# Antibody mutations against cold shock protein CspA

The target is cold shock protein CspA from Rhodobacterales: MPSGTVKWFNTTKGYGFIEPDEGGKDVFVHISQVERSGLTGLSDNMKVGYELTEGRDGRQMAGDIRPL

The starting antibody Fv, with heavy (HC) and light (LC) chains each numbered sequentially, is: VH: QVQLLESGGKLVKPGGSLRLSCAASGFTFSDYGMIWIRQAPGKGLEWISYINPILGKAIYADSLMGRFTISRDNAKNSLYLQMNSLRTEDTAVYYCARPDVGPDPDTDEVINYLHWGQGTLVTVSS VL: DIVMTQSPLSLPVTPGEPASISCRSSQSLLDRYGNQDLEWYLQKPGQSPQLLIYLASNRFSGVPDRFSGSGSGTDFTLKISRVEAEDAGVYYCMQNLQIPYTFGGGTKVEIK

Here is the predicted structure of the unmutated complex.
């Protein structure tokens, strides 16, 4: 199960990034996925579990986000 | 093909109210935040309001002084702007816009730009 | 709010000649990802603004290569290498680093 730490998230711009616990590239997260997960936003340094999904541009992004 | 079509602009007297609509098609509406922007005749562009995709948290320009309310109905693919206590300086073409934010698979940049509607004219005059 | 300042306000241009428009912001538009959050729009009479350039230098799909954007930080430039009659209109820069998004005052390009 993928997990990581929110690097930053800007609610008004509508996106942010998660630093994966396993290393590799930061994972893009969009406000729509955060809201579909029942959250109003993410805080810097918040620990989260997530699922990798494919965005509309073909790059992987985070969905199904769960605070840990 | 992304399409945004505003409607509801008309002549209204000062102190009146008006509700604008924006019909969205060609994309999954609930995946995007939405924006209203206006342009007074012969003037520049002014950002008015933003609303989140799902939970509907709204943000407004301070210049509106609490007179406008943005809302959305994701089941109807529609964005709204309720305008109250209208003033002559609210005379403008009102545009809805969709932010497109996401990773670009062909570059190392984030896509970050607006898709604009056609606009609807609101005239506030005695 | 981030203040955007455009110059010149009016730019008469002979067809086939270059044009250059300046946009300055009251603070850096560099985002956390290293991108410059600046866009350029053209508004032709009676039309909505049309995107030309995003992220300061990326041409939007279908925009002719005679349009180019450059700059970083607080200073940005839109260049038209050879102005054509269809390029007439009002050009705006816009920052989308932070809400409220704000626009320059516009540059009216007129074909002489």
């Amino acid at each position: 199960m993928p997990s990581g730490t929110v690097k930053w998230f800007n609610t008004t711009k509508g996106y942010g990034f998660i630093e994966p616990d396993e290393g590799g590239k930061d994972v893009f997260v969009h406000i729509s996925q955060v809201e579909r997960s029942g959250l109003t936003g993410l805080s810097d340094n918040m620990k989260v579990g997530y699922e990798l999904t494919e965005g509309r541009d073909g790059r992987q992004m985070a969905g199904d986000i769960r605070p840990l | 093909q992304v399409q945004l079509l505003e409607s509801g602009g008309k002549l209204v007297k000062p102190g009146g109210s008006l509700r604008l609509s924006c019909a969205a098609s060609g994309f999954t509406f609930s995946d995007y935040g939405m924006i209203w922007i206006r342009q007074a005749p012969g003037k520049g562009l002014e950002w008015i309001s933003y609303i989140n995709p799902i939970l509907g948290k709204a943000i407004y320009a301070d210049s509106l002084m609490g007179r406008f309310t943005i809302s959305r109905d994701n089941a109807k693919n529609s964005l709204y702007l309720q305008m109250n206590s209208l003033r002559t300086e609210d005379t403008a073409v009102y545009y809805c816009a969709r932010p497109d934010v996401g990773p670009d698979p062909d570059t190392d940049e984030v896509i970050n730009y607006l898709h604009w509607g056609q606009g609807t004219l609101v005239t506030v005059s005695s | 709010d981030i203040v955007m300042t455009q110059s010149p306000l009016s730019l008469p241009v002979t067809p086939g000649e270059p044009a250059s428009i300046s946009c300055r912001s009251s603070q850096s538009l560099l985002d956390r990802y290293g991108n410059q959050d600046l866009e350029w729009y053209l508004q032709k009479p009676g039309q909505s603004p049309q995107l030309l350039i995003y992220l300061a230098s990326n041409r939007f799909s279908g925009v002719p290569d005679r349009f180019s954007g450059s700059g970083s930080g607080t200073d940005f430039t839109l260049k038209i290498s050879r102005v054509e009659a269809e390029d007439a209109g009002v050009y705006y820069c816009m920052q989308n680093l932070q809400i409220p998004y704000t626009f320059g005052g516009g540059t009216k390009v007129e074909i002489k």

All structures and binding effects described here are computed, not measured.

## HC Val101Ile/Asp104Asn

What happens when HC Val101, which lies against the target's Tyr15 and Phe28, grows to isoleucine, and Asp104, grazing target Arg59, loses its charge?

The candidate ranks higher and becomes the parent, the design on which further mutations build. Ile101 keeps the Tyr15 contact and a backbone hydrogen bond to target Arg56, though Phe28 drops away in this model. Asn104 gains a backbone hydrogen bond to Arg59. Either mutation could be responsible.

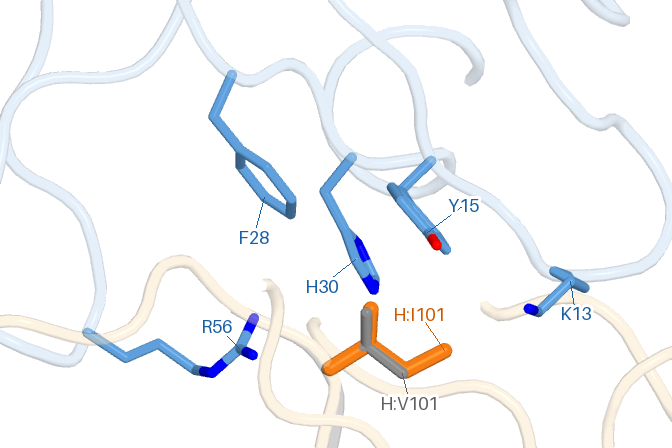
HC Val101Ile with target Tyr15, Phe28 and Arg56, showing the old side chain in gray, the new in orange and target residues in blue. Here and below, any dashes link polar atoms that lie close in one sampled model; a bond that most other predictions lack is treated as absent in the text.

## HC Ile54Lys/Pro103Leu and LC Tyr101Asn

HC Ile54 rests on the target's helical Glu35 and Arg36, HC Pro103 meets Phe28 and Arg59, and LC Tyr101 brushes Thr12 and Lys13. How does replacing them together fare?

It ranks far worse, and the parent stays. The complex cannot be modelled reliably, so the cause is unclear. Lysine near Arg36 might be repelled, but no mutation can be singled out.

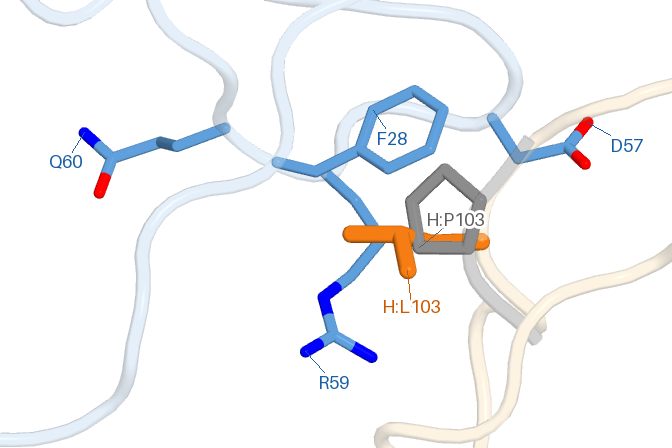
HC Pro103Leu with target Phe28 and Arg59.

## LC Tyr33Arg

What does arginine do in place of LC Tyr33, which leans on the target's Trp8 and Phe17?

The mutation is predicted to be beneficial and is kept. Arg33 retains Phe17, and LC Asn96 gains a backbone hydrogen bond to target Lys13. Arginine's flat, charged tip may suit aromatic rings with an acid, target Asp26, nearby.

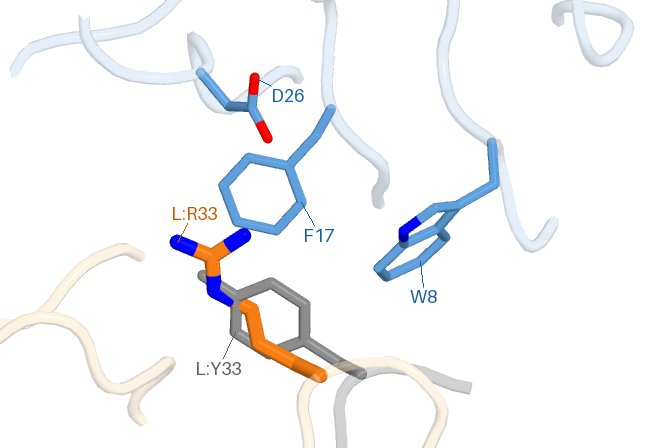
LC Tyr33Arg with target Trp8, Phe17 and Asp26.

## HC Leu55Asn/Ile101Leu and LC Arg32His

HC Leu55 contacts the target's Glu35 and Thr40, HC Ile101 covers Tyr15 and Phe28, and LC Arg32 touches Trp8 while pairing with Asp44. What follows from changing all three?

The candidate ranks far lower and is dropped. No dependable binding geometry emerges. Disturbed nonpolar packing at several sites is a possible cause, but the effects cannot be separated.

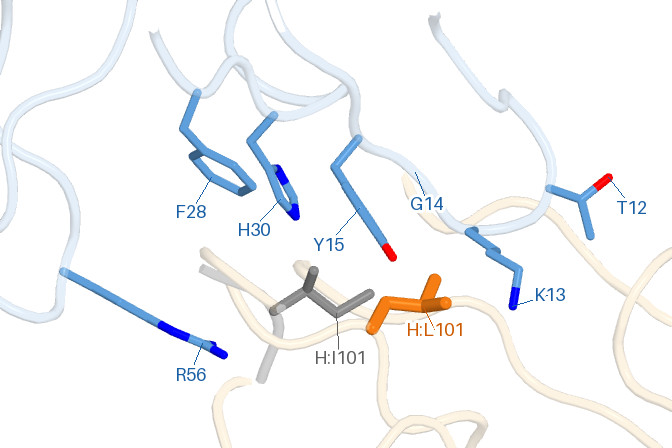
HC Ile101Leu with target Tyr15, Phe28 and His30.

## HC Asp31Asn

HC Asp31 forms a salt bridge with target Arg36 and a backbone hydrogen bond to Ser32. How does its uncharged counterpart compare?

Predicted binding is weaker, so aspartate stays. Asn31 offers only a hydrogen bond to Arg36. Since the side chains are similar in shape, the lost charge is the likely reason.

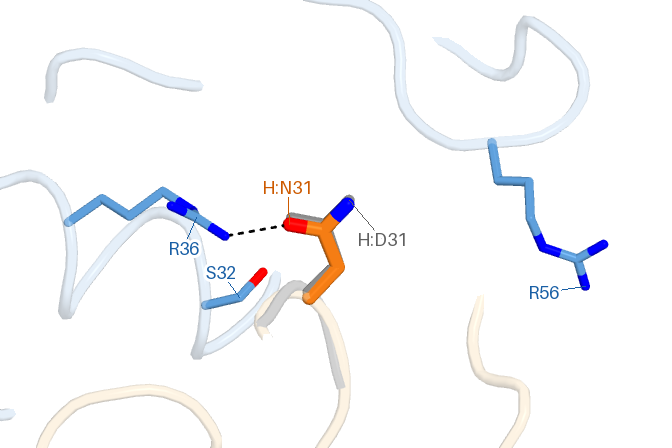
HC Asp31Asn with target Ser32 and Arg36.

## HC Ser30Asp/Tyr50Ala/Pro103Tyr

HC Ser30 hydrogen-bonds to target Arg36, Tyr50 skims Thr12 and Ile31, and Pro103 sits against Phe28 and Arg59. What comes of an acid, a smaller residue and an aromatic ring, respectively?

This combination ranks better and is the new parent. Asp30 forms a salt bridge with Arg36, Tyr103 spans Phe17 and Phe28, and Ala50 makes no lasting contact. HC Ile101 also reaches target His30, and HC Pro105 gains a backbone hydrogen bond to Lys25, while HC Asn52 loosens from Glu35. Charge pairing and aromatic packing may both help, though neither is tested alone.

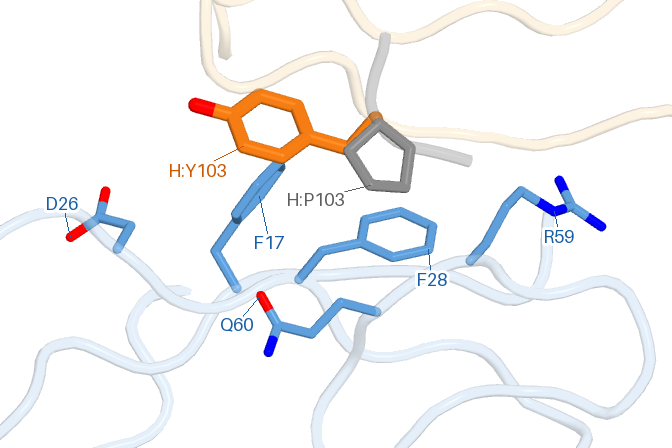
HC Pro103Tyr with target Phe17, Phe28 and Arg59.

## LC Arg32Lys

Can lysine stand in for LC Arg32, which contacts target Trp8 and forms a salt bridge with Asp44?

The swap is predicted to be neutral and is not adopted. Lys32 stays against Trp8 without the salt bridge, suggesting that the bridge adds little.

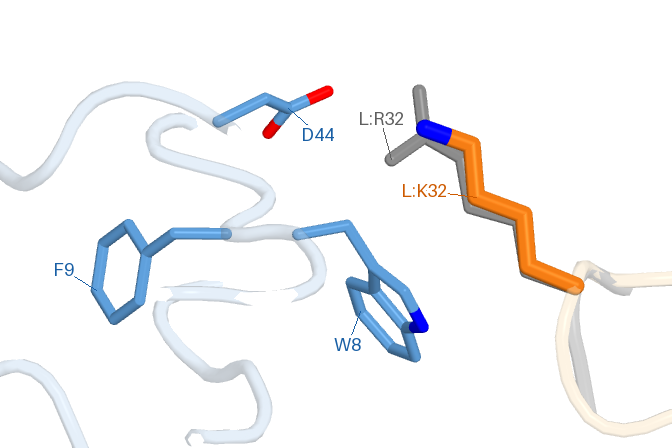
LC Arg32Lys with target Trp8 and Asp44.

## HC Leu55Lys

HC Leu55, in CDR-H2, nestles against target Glu35 and Thr40, with a backbone hydrogen bond to Glu35. What does a positive charge do here?

The mutation is predicted to be deleterious, and leucine remains. Lys55 keeps those contacts and adds target Gly38, but forms no salt bridge. Partly burying an unpaired charge may cost more than the added contact returns.

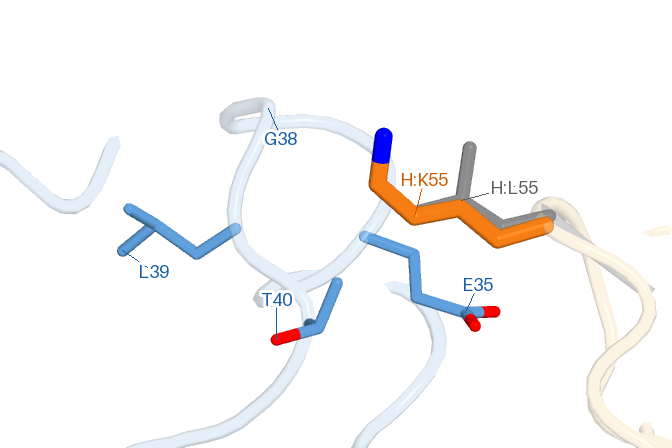
HC Leu55Lys with target Glu35, Gly38 and Thr40.

## LC Arg32Gln

What if LC Arg32, the partner of target Trp8 and Asp44, loses its charge altogether?

The candidate ranks level with the parent, which stays. Like lysine, glutamine keeps only the Trp8 contact, so this position seems not to need a charge.

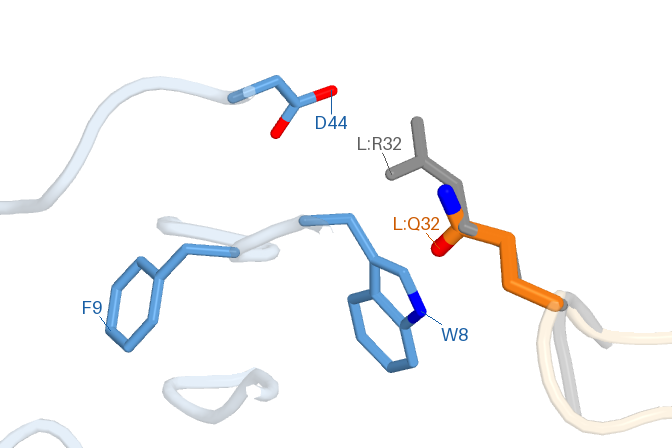
LC Arg32Gln with target Trp8 and Asp44.

## LC Leu97Lys

LC Leu97, in CDR-L3, hydrogen-bonds through its backbone to target Lys13. Does lysine alter the picture?

Predicted binding is essentially unchanged, and the mutation is set aside. Lys97 only grazes target Asn10 and Lys13, so the lost bond appears to matter little.

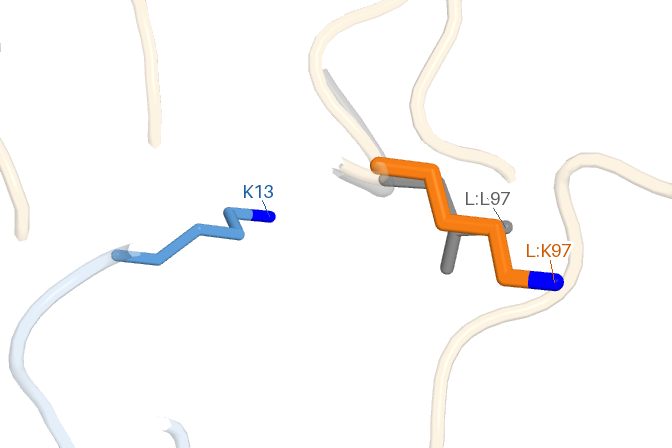
LC Leu97Lys with target Lys13.

## LC Asp37Ala

What is the effect of trimming LC Asp37, which forms a salt bridge with target Lys13?

The ranking holds steady, and the parent is retained. Ala37 has no persistent target contact. Water may compensate for the missing pair, as it often does at protein surfaces.

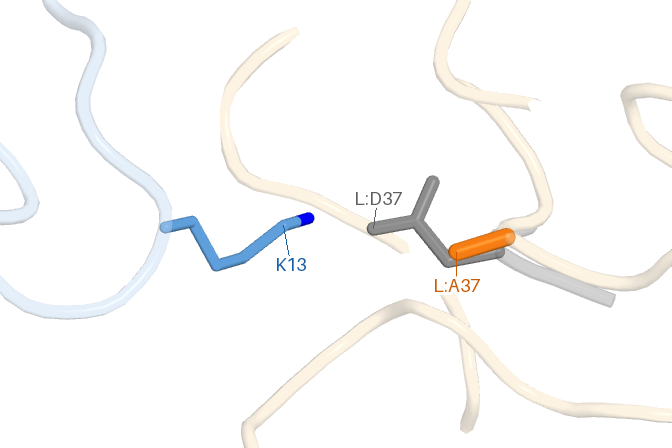
LC Asp37Ala with target Lys13.

## HC Gly56His

HC Gly56 lies just within reach of target Glu35. What does adding a side chain do?

It is predicted to be neutral and is not kept. His56 remains marginal to the interface, probably explaining the indifference, although HC Asn52 settles against Glu35 again.

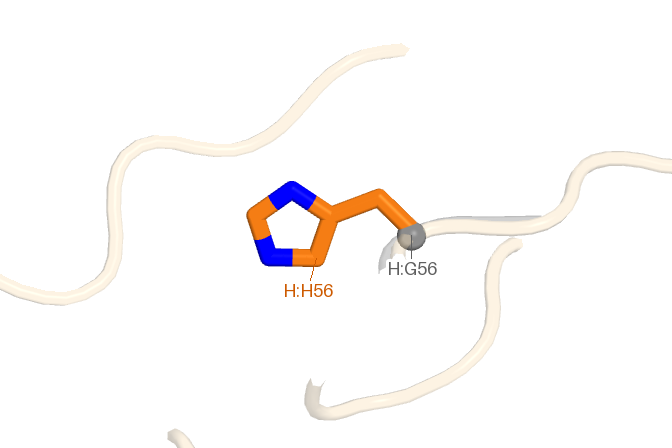
Close-up of HC Gly56His, with no target residue near enough to be drawn.

## HC Asn52Ser

In the parent, HC Asn52 makes only glancing contact with target Ile31 and Glu35. How does the shorter serine do?

It ranks higher and is carried forward. Ser52 hydrogen-bonds to Glu35, plausibly because its compact hydroxyl is better placed to meet the carboxylate.

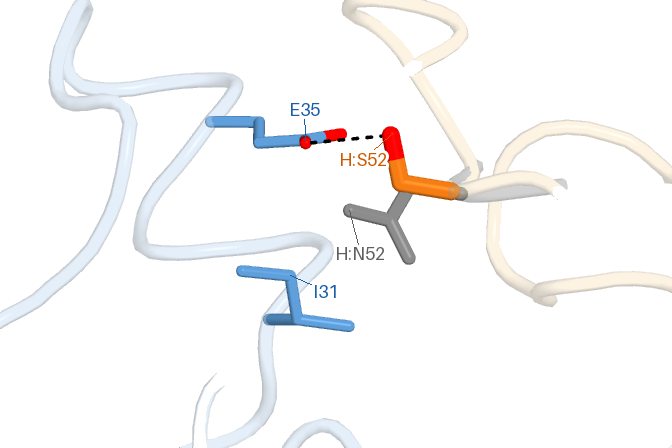
HC Asn52Ser with target Ile31 and Glu35.

## HC Gly102Tyr

HC Gly102, in CDR-H3, scarcely meets target Phe28. What happens with an aromatic ring here?

The candidate ranks about the same, so glycine stays. Tyr102 merely brushes Phe28 and target Asp57, apparently finding little surface to cover.

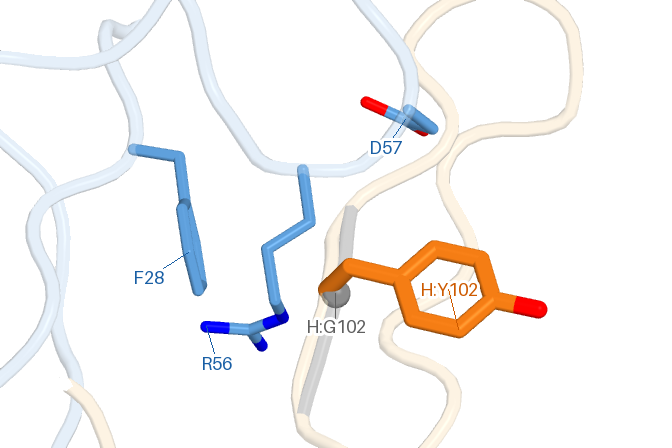
HC Gly102Tyr with target Phe28 and Asp57.

## HC Tyr32Phe

HC Tyr32 hydrogen-bonds to target Arg56. What is its hydroxyl worth?

Removing it is predicted to be neutral, and the parent stands. Phe32 lies against Arg56, while HC Lys57 gains a hydrogen bond to the backbone of target Thr40. These contacts may offset the loss.

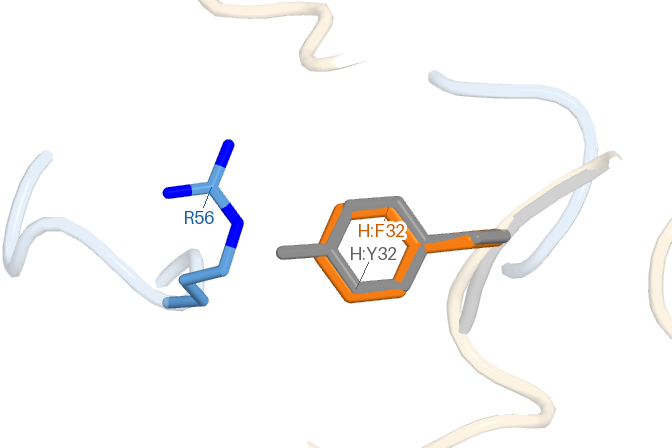
HC Tyr32Phe with target Arg56.

## LC Ile99Met

How does flexible methionine compare with LC Ile99, which rests on target Thr12?

The two rank alike, and isoleucine is retained. Met99 makes the same contact, suggesting that either nonpolar shape serves.

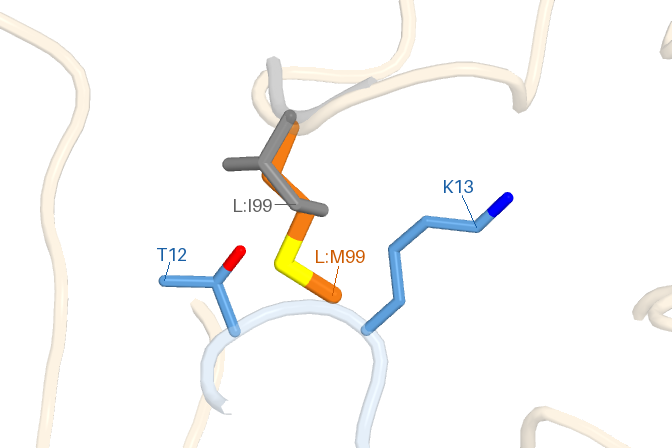
LC Ile99Met with target Thr12 and Lys13.

## HC Ile101His

HC Ile101 contacts the target's Tyr15, Phe28 and His30. What does a polar ring do among them?

Predicted binding stays about the same, and the mutation is not taken up. His101 keeps Tyr15 and Phe28 but loses His30. Elsewhere, HC Asp100 and Asp108 form salt bridges with target Arg59 and Lys25, while HC Asn104 and Val110 lose packing. Gains and losses may cancel.

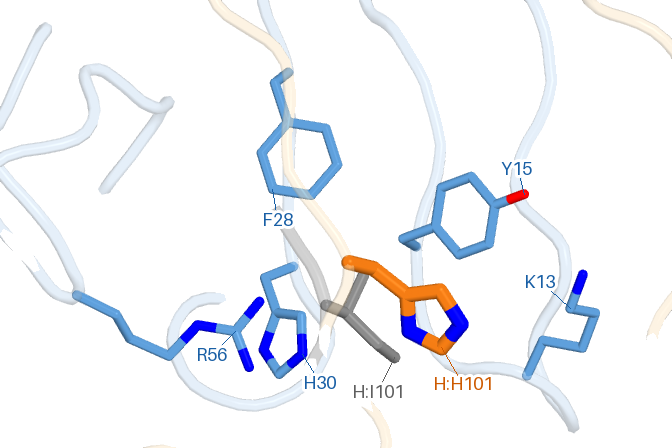
HC Ile101His with target Tyr15, Phe28 and His30.

## The resulting design

The best design carries HC Ser30Asp/Tyr50Ala/Asn52Ser/Val101Ile/Pro103Tyr/Asp104Asn and LC Tyr33Arg. It ranks far better than the start, and its interface is modelled with confidence.

Its sequence is: VH: QVQLLESGGKLVKPGGSLRLSCAASGFTFDDYGMIWIRQAPGKGLEWISAISPILGKAIYADSLMGRFTISRDNAKNSLYLQMNSLRTEDTAVYYCARPDIGYNPDTDEVINYLHWGQGTLVTVSS VL: DIVMTQSPLSLPVTPGEPASISCRSSQSLLDRRGNQDLEWYLQKPGQSPQLLIYLASNRFSGVPDRFSGSGSGTDFTLKISRVEAEDAGVYYCMQNLQIPYTFGGGTKVEIK

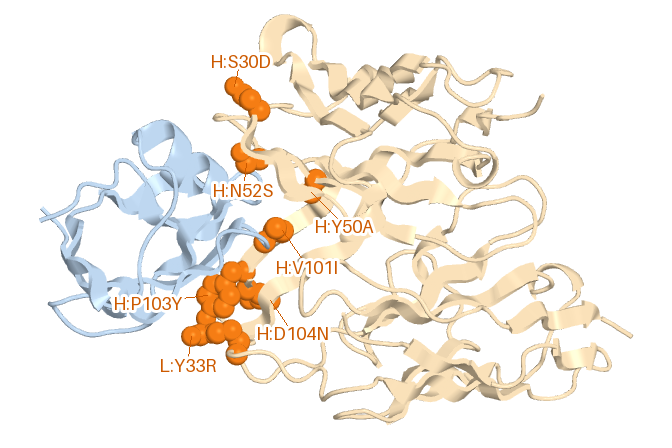
The final complex, with the target in pale blue, the binder in pale orange and side chains that differ from the start as orange spheres.

## What does CspA want from a binder?

At the target's helix, the predictions favor acidic and small polar partners: aspartate at HC 31 for Arg36, and serine at HC 52 for Glu35. HC Asp30 also pairs with Arg36, though it was tested only in combination. Nonpolar HC Ile54 and Leu55 cover the adjoining surface.

On the target's aromatic strands, the models favor broad packing. HC Ile101, Tyr103 and Val110 together cover Tyr15, Phe17, Phe28 and His30, with histidine tolerated at HC 101. Arginine is preferred to tyrosine at LC 33, where the final model has it touching Trp8 and Phe17 and pairing with Asp26, despite the like charge of nearby target Lys7.

The predictions argue against neutralizing HC Asp31 or placing lysine at HC 55, and against both combinations that altered HC Ile54 or Leu55. Added bulk at HC 56 or 102 brings no predicted gain. Salt bridges also differ in value: those from LC Arg32 and Asp37 appear individually dispensable, whereas the one from HC Asp31 to target Arg36 appears worth preserving.